Mutating an antibody Fv against a bacterial AMMECR1 domain-containing protein

Target, possibly a single domain of the protein (residues unprefixed): MAEAVGTGPAAYLDESQRKSLLGIARRALEGYVGAGKIPSGEEPQGKLAAPGAAFVTLTKKGRLRGCIGYTEAVAPLYKVVQECAVAAATEDPRFPPVSPMELPSLRVEISVLTPLFPIRPEEVEVGRHGLMVAQGRMRGLLLPQVPVEWGWDRETFLDQACVKAGLPPAAWRHGATLRAFTAEVFAEE

Starting Fv (heavy chain H: and light chain L:, each numbered sequentially): VH: EVQLVESGGGLVQPDGSLRLSCAVSGYTSEILLNLNWIRQTPGKGLEWVASVDGYGATDYNPSVKGRITISRDGSKNTFYLQMNSLRAEDTAVYYCAKPLNFFDSLLFLVWGQGTLVTVSS VL: DIQLTQSPSSLSASVGDRVTITCRASKSNGFNLSNYLNWYQQKPGRAPKLLIYAASNLYSGVPSRFSGSGSGTHFTLTISSLQPEDFATYYCQQSRTVPLTFGQGTKVEIK

The two are predicted to dock like this:
Amino acid sequence: MAEAVGTGPAAYLDESQRKSLLGIARRALEGYVGAGKIPSGEEPQGKLAAPGAAFVTLTKKGRLRGCIGYTEAVAPLYKVVQECAVAAATEDPRFPPVSPMELPSLRVEISVLTPLFPIRPEEVEVGRHGLMVAQGRMRGLLLPQVPVEWGWDRETFLDQACVKAGLPPAAWRHGATLRAFTAEVFAEE
Amino acid sequence: EVQLVESGGGLVQPDGSLRLSCAVSGYTSEILLNLNWIRQTPGKGLEWVASVDGYGATDYNPSVKGRITISRDGSKNTFYLQMNSLRAEDTAVYYCAKPLNFFDSLLFLVWGQGTLVTVSS
Amino acid sequence: DIQLTQSPSSLSASVGDRVTITCRASKSNGFNLSNYLNWYQQKPGRAPKLLIYAASNLYSGVPSRFSGSGSGTHFTLTISSLQPEDFATYYCQQSRTVPLTFGQGTKVEIK
């Protein structure tokens, strides 16, 4: 049974919703890798059908096998998870595409992004927070795993979030609006 | 396996119009299927032209803004590049390419074979 | 806009040679493209193929004779021992800012 690996405030999804979303990811992964087709007809309700952003991590024998995410919360969460599961299996440039024979040995982990909240620059934690920087109509968003993947410290992460928004790197020191989010993490057993 | 196939290239007169198509197969994404057009002139290399995401948000190279429109068939995995007021400098091989957003870096993993557009009188 | 300038524009080399190609970005000091600088190989009549991403990482399946290095605004692609299938044009590409840009290319020809 999958258990949540929470990374912050109270859980956004309940246990039933987490299990459902893991099942949706697994079916998409197996359908595409096995038969070239993401299953149609997934029609979850509530939060799983509401706009959401997520990434899917695949591990094999305890080691990373693929990880792809989508940052914009404009599509139904379950569809984001379906597509990220498939992309993690087939498009991650670090690994060859997952073969059908590998499917039983993969473990699926989902990270659902929480809603944005205000944060001060000194409160930002690399590896925990994603960032959204805004000034006027300029905005940029970076996922929590981005600074970890590239080895950035906190100030570099803030600088890069500003550059993502089309702002000068130091804009976070000079009045740019800063918001953060975290990832709610849960995985298959 | 994802494949991209361009079509619609050909000879066109200056100030004319042409519509290119990119058909995507082997992928049923509604969200992660962003598509880009990248063109290549002989001896001048590669130039990014336009992008569209799964929800219709577009970006354009300033060099083509106002004359070129990228779009997606909402019910199909087919993308279009509408090219108007064509000039000699628009002569190029036009590729469609599928990006991957890899930790905020865009990688063009899958490309079509290209379609030639020739603008001449 | 970030302009990328490759050097040399072309070179002639023999099988077995070590080849180095550079890519320089137009941005000022303090700007760093390392995680956004990619290298593509293109053979005549074909679309480009990804070789290196984020300056130094080999795309899955790319032979280990290819390597990338650099940081900030200066980057290199190295082929340690040129093979017959490596005669092609090589492009650097940045994905940091829109418009996305490519270097002008470096053609590697048989000597």

All structures and binding effects here were computed, not measured.

Round 1. Mutating H:leucine 32 to proline, H:tyrosine 55 to histidine and L:tyrosine 36 to isoleucine probably left the binder holding the target less tightly. In CDR-H1, H:Leu32 had packed against target Tyr70 and Glu83, and its backbone had hydrogen-bonded to Glu83. Proline, which has no backbone NH, lost these contacts and only grazed Val74. H:His55 kept Val74 but lost Ala75, L:Ile36 gave up the contact with Trp152, and the pose shifted. The starting design remained the parent.

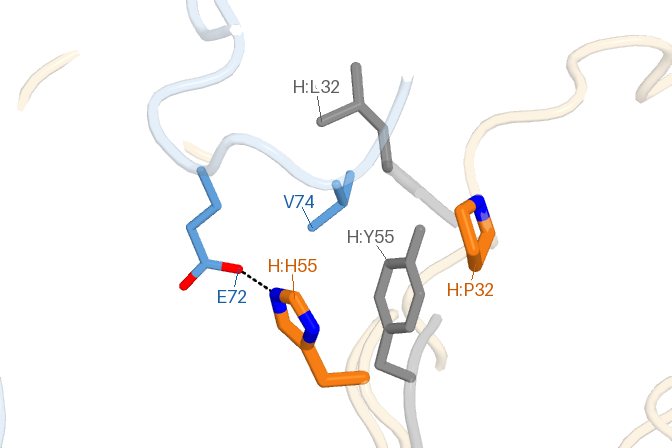
H:Tyr55 to histidine and H:Leu32 to proline near target Glu72 and Val74, with the old binder laid onto the new pose (old side chains gray, new ones orange, target blue). Here and below, any dashes link polar atoms that lie close in one sampled model; the discussion ignores those that don't recur across predictions.

Round 2. Comparing H:isoleucine 31 to valine, H:tyrosine 55 to phenylalanine and L:asparagine 29 to isoleucine with the parent, the predicted advantage went to the variant. H:Val31 kept isoleucine's packing on Ala75, Lys79, Val80 and Glu83 and its backbone bond to Glu83, and added Tyr70. A shorter branched side chain may have seated better against this helix. In CDR-H2, H:Phe55 still covered Val74 and Ala75, nonpolar side chains with no use for a hydroxyl. L:29 made no steady contact in either form. No mutation could be credited alone, and all were carried forward.

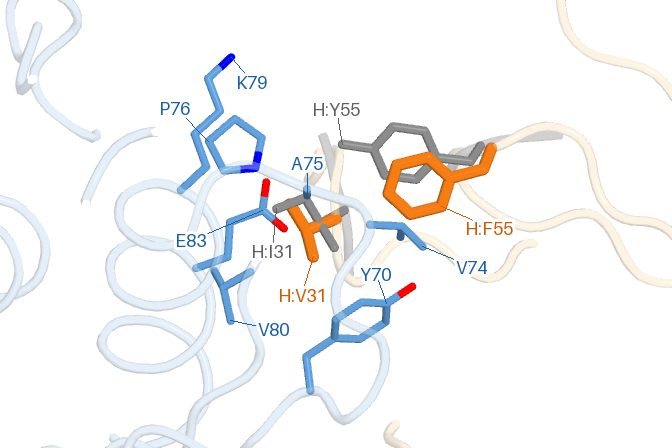
H:Ile31 to valine and H:Tyr55 to phenylalanine with target Tyr70, Val74, Ala75, Lys79, Val80 and Glu83.

Round 3. The set H:serine 29 to arginine and H:valine 31 to tyrosine fell far below the parent in predicted binding. Serine had only brushed Glu83, whereas H:Arg29 packed on Ile38, Glu83 and Val86 and formed a salt bridge with Glu91. H:Tyr31 kept the backbone bond but packed only on Pro76 and Lys79, while H:Tyr27 lost Tyr32 and Ile38. The bulkier residues seem to have disturbed the loop's fit, at a cost the new salt bridge did not cover. Both were discarded.

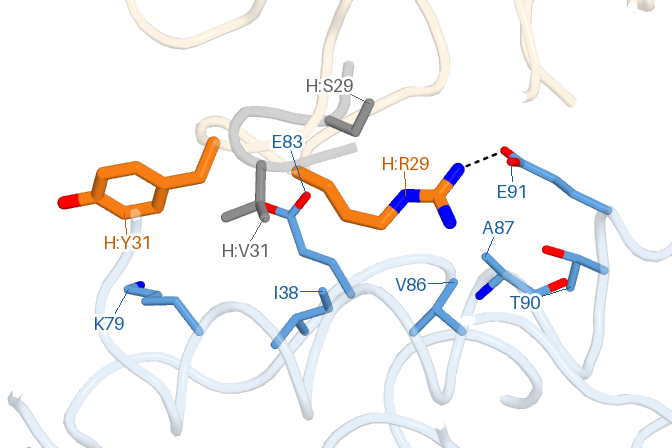
H:Val31 to tyrosine and H:Ser29 to arginine with target Ile38, Lys79, Glu83, Val86 and Glu91.

Round 4. Here H:leucine 32 to glutamine, L:tyrosine 36 to phenylalanine and L:tyrosine 59 to glutamine sharply lowered predicted binding. The variant could not be placed reliably, so its contacts were unknown. In the parent, H:Leu32 lay against Tyr70, Glu83 and Cys84, L:Tyr59 rested on Pro93, and L:Tyr36 had no steady partner. Polar glutamine was plausibly a poor substitute at the two packing sites. The parent was kept.

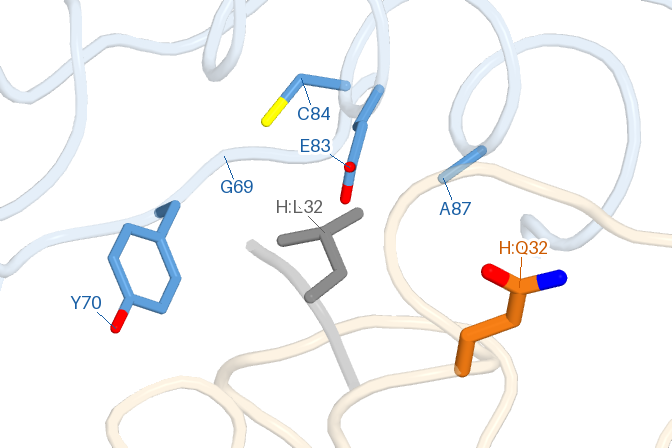
H:Leu32 to glutamine near target Tyr70, Glu83 and Cys84, with the variant laid onto the parent's pose.

Round 5. With L:leucine 58 to tyrosine and L:arginine 96 to tryptophan, the modelled grip was looser than before. L:58 lost its faint contact with Pro93. In CDR-L3, tryptophan packed on Val163 as well as on arginine's partner Lys164, but H:Val31 lost Tyr70 and Val80. The local gain may have come at the expense of the heavy chain's seating. Neither mutation was kept.

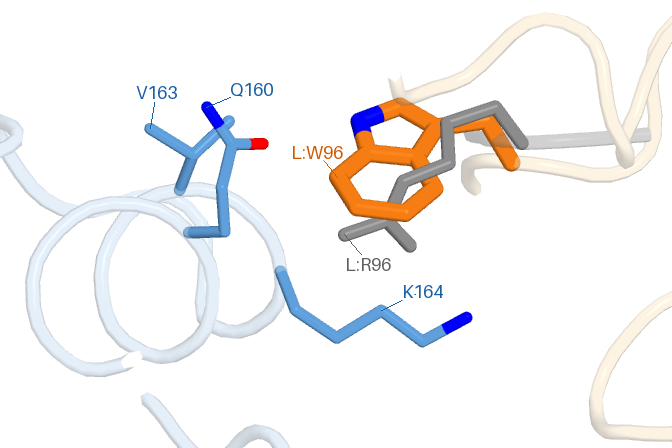
L:Arg96 to tryptophan with target Gln160, Val163 and Lys164.

Round 6. Changing H:tyrosine 27 to valine and H:phenylalanine 102 to tryptophan probably left the binder far more loosely attached. No trustworthy pose emerged. H:Tyr27 had spanned Tyr32, Ile38 and Val86, and H:Phe102 in CDR-H3 had packed on Ile68, Pro93 and Arg94. Valine may have been too short for the first site, or tryptophan too large for the second. The parent stood.

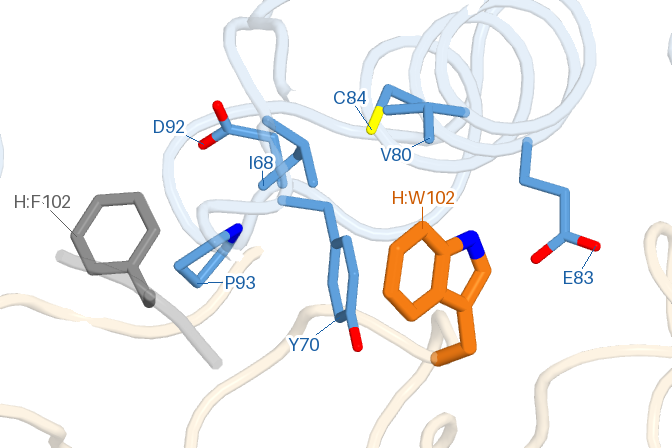
H:Phe102 to tryptophan near target Ile68, Tyr70 and Pro93, with the variant laid onto the parent's pose.

Round 7. When H:phenylalanine 102 to leucine, H:phenylalanine 103 to aspartate and H:leucine 109 to phenylalanine were set against the parent, the predicted advantage lay heavily with the parent. The binding mode became uncertain. H:Phe103 had only skimmed Cys67 and Arg94, and H:Leu109 had packed on Glu91. Since H:102 had changed in this round and the previous one, its site may have suited the size and flatness of phenylalanine, although the other mutations could equally have been responsible. None was retained.

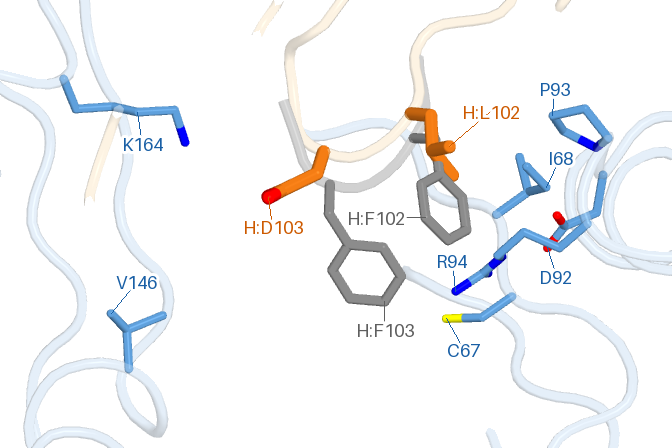
H:Phe102 to leucine and H:Phe103 to aspartate with target Cys67, Ile68, Pro93 and Arg94.

Round 8. The set H:tyrosine 27 to phenylalanine and H:phenylalanine 55 to tyrosine greatly underperformed the parent in the prediction. The pose was unreliable, although only one hydroxyl had been removed and another added. Tyrosine at H:55 had packed on Val74 and Ala75 in the starting design, which cast some suspicion on H:27, the ring beside Tyr32, Ile38 and Val86. The known contacts did not explain so large a drop. Both mutations were dropped.

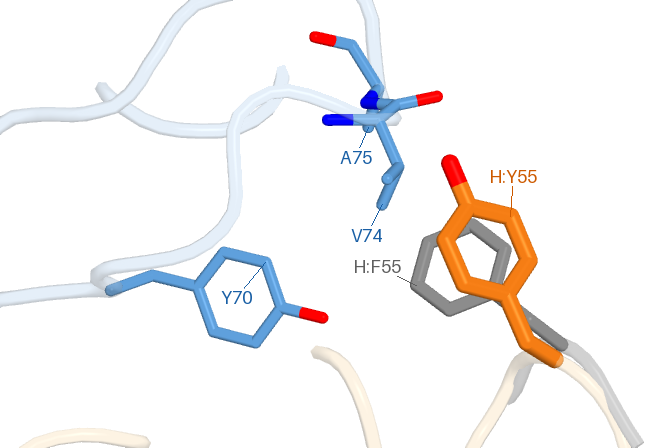
H:Phe55 to tyrosine near target Tyr70, Val74 and Ala75, with the variant laid onto the parent's pose.

Round 9. Here L:alanine 54 to serine and L:arginine 96 to serine steeply reduced computed binding. Again the complex could not be modelled with confidence. L:Ala54 had no steady contact, while L:Arg96 had lain against Lys164. Serine was probably too short to reach, but bulky tryptophan had not helped in round 5 either, so arginine's combination of length and polarity may have mattered. The parent was unchanged.

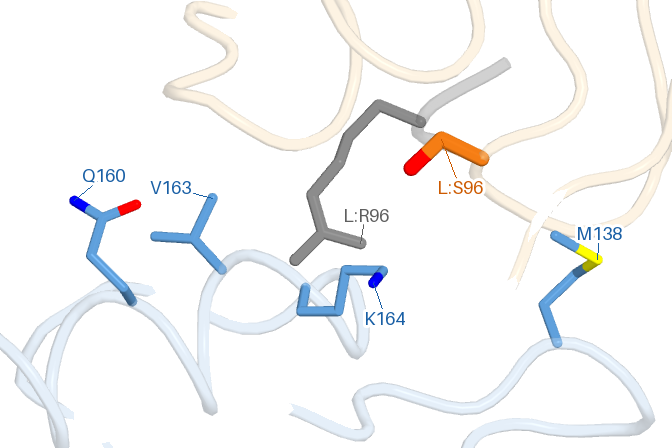
L:Arg96 to serine with target Gln160, Val163 and Lys164.

Round 10. After H:leucine 100 to isoleucine and H:phenylalanine 103 to tyrosine, the predicted grip was much looser than before. No dependable pose was found. H:Leu100 had packed on Ile68 and Glu91, and moving its branch nearer the backbone may have spoiled that fit. H:Phe103 had made only marginal contacts, though an effect of the added hydroxyl could not be excluded. The variant was set aside.

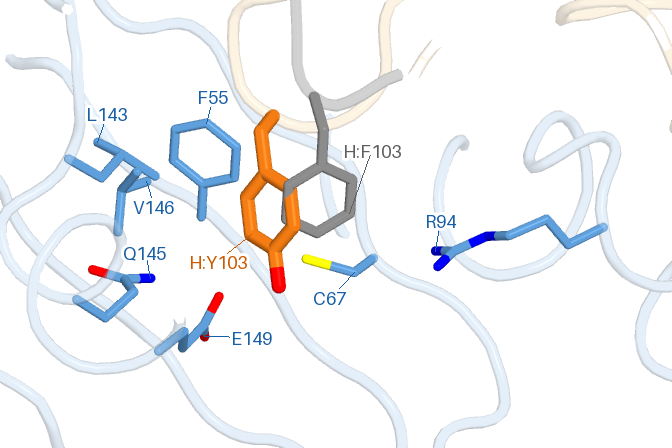
H:Phe103 to tyrosine with target Phe55, Cys67, Arg94 and Val146.

Round 11. Mutating H:threonine 28 to isoleucine and L:asparagine 57 to serine probably left the binder holding the target more tightly. Neither position touched the target steadily before or after, and elsewhere H:Val31 lost Val80 and H:Leu109 lost Glu91. The contacts therefore did not explain the gain, which may have come indirectly through loop shape. This variant became the parent.

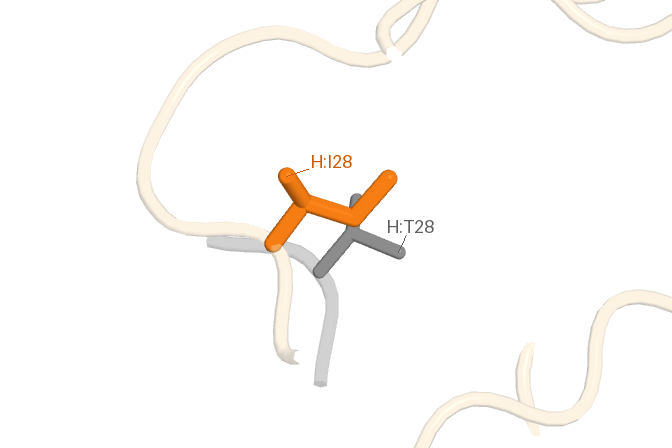
H:Thr28 to isoleucine, with no target residue close enough to be drawn.

Round 12. Weighing H:proline 99 to alanine and H:phenylalanine 103 to glutamine against the parent, the predicted advantage belonged to the variant. H:99 made no steady contact either way. H:Phe103, which in this parent packed on target Phe55, gave way to a glutamine that merely brushed Arg94, so the ring was evidently dispensable in this context. Alanine may have relaxed CDR-H3, or a neutral, flexible side chain may have suited H:103 better than the aspartate and tyrosine tried earlier. Both mutations were carried forward.

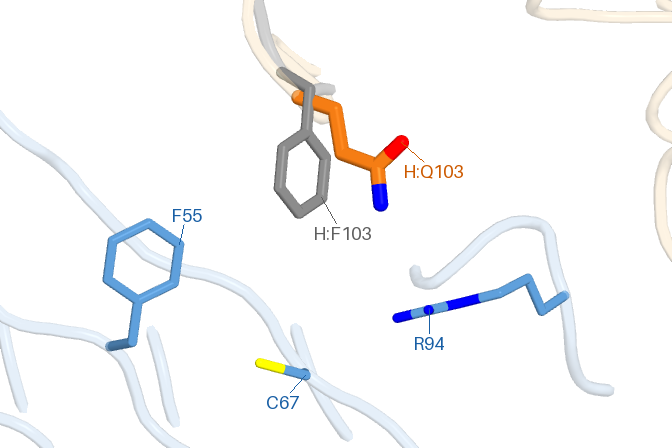
H:Phe103 to glutamine with target Phe55, Cys67 and Arg94.

Round 13. The set L:phenylalanine 31 to isoleucine and L:serine 34 to threonine roughly matched the parent in predicted binding. L:Ile31 lost the ring's packing on Val163, and L:34 had no steady partner in either form. That CDR-L1 contact apparently contributed little. The parent was retained.

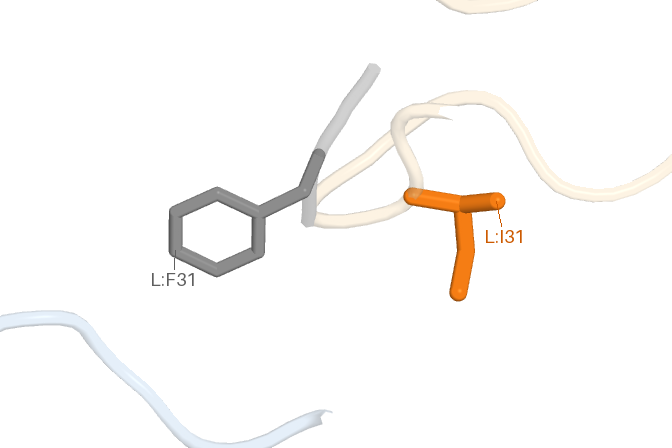
L:Phe31 to isoleucine, with the old binder laid onto the new pose and no target residue close enough to be drawn.

Round 14. Here H:valine 31 to proline, H:phenylalanine 102 to asparagine and L:tyrosine 59 to phenylalanine greatly lowered predicted binding. H:Pro31 still packed on Tyr70 and Glu83 and picked up Val80, but lost Ala75 and Lys79. Both H:31 and H:32 lost their backbone bonds to Glu83, consistent with proline removing an NH and distorting the loop. Small, polar H:Asn102 lost Pro93 and Arg94 and only grazed target Phe55 and the strand from Cys67 to Gly69. L:Phe59 kept Pro93, so the heavy-chain mutations were the likelier cause. The variant was discarded.

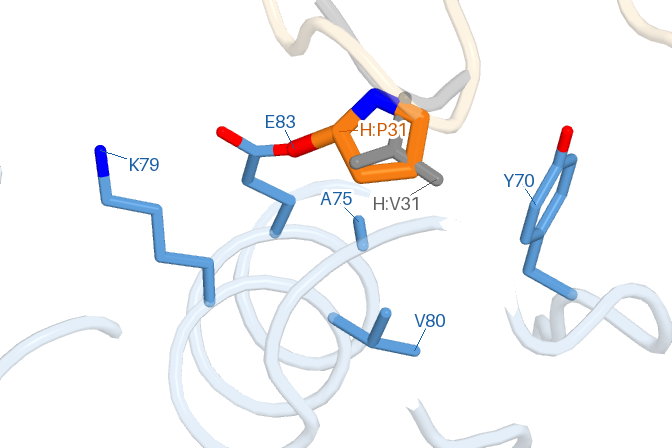
H:Val31 to proline with target Tyr70, Ala75, Lys79, Val80 and Glu83.

The best design was the round 12 variant, which combined the mutations of rounds 2, 11 and 12. It had a confidently modelled interface and was predicted to bind far better than the start.

Final Fv: VH: EVQLVESGGGLVQPDGSLRLSCAVSGYISEVLLNLNWIRQTPGKGLEWVASVDGFGATDYNPSVKGRITISRDGSKNTFYLQMNSLRAEDTAVYYCAKALNFQDSLLFLVWGQGTLVTVSS VL: DIQLTQSPSSLSASVGDRVTITCRASKSIGFNLSNYLNWYQQKPGRAPKLLIYAASSLYSGVPSRFSGSGSGTHFTLTISSLQPEDFATYYCQQSRTVPLTFGQGTKVEIK

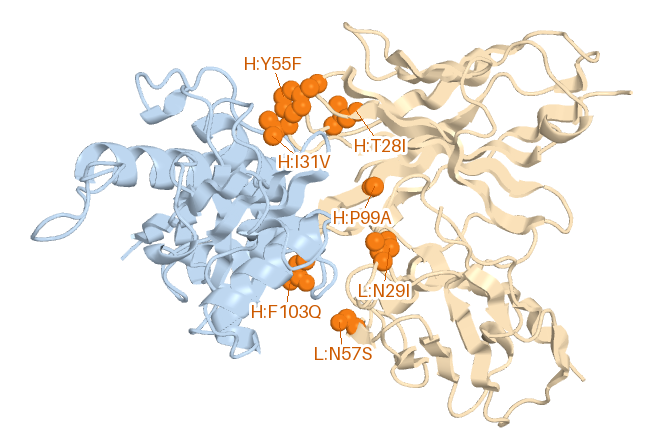
The whole final complex, with the target pale blue, the binder pale orange and side chains that differ from the start as orange spheres.

Because mutations always came in groups, the preferences at single positions remain inferences. On the helix around Glu83, the predictions favored backbone hydrogen bonds from H:30 to H:32, with compact valine at H:31 and leucine at H:32. On either side, they favored tyrosine at H:27 against Tyr32, Ile38 and Val86, and phenylalanine at H:55 over Val74 and Ala75.

Around Ile68 and Pro93, they favored nonpolar packing from H:Leu100, H:Phe102 and H:Leu107 and the rings of L:Tyr53 and L:Tyr59, alongside a backbone bond from L:Ser60. The best model also paired H:Lys98 with Glu91 and H:Asp104 with Lys164, while L:Arg96 hydrogen-bonded to the backbone of Val163 and Lys164. Neither H:103 nor L:31 appeared to need a ring.

The predictions argued against proline at H:31 or H:32, extra bulk at H:31, polar replacements at H:32 or H:102, and changes to H:Tyr27, H:Phe102 or L:Arg96. They favored preserving this core and making modest changes around it.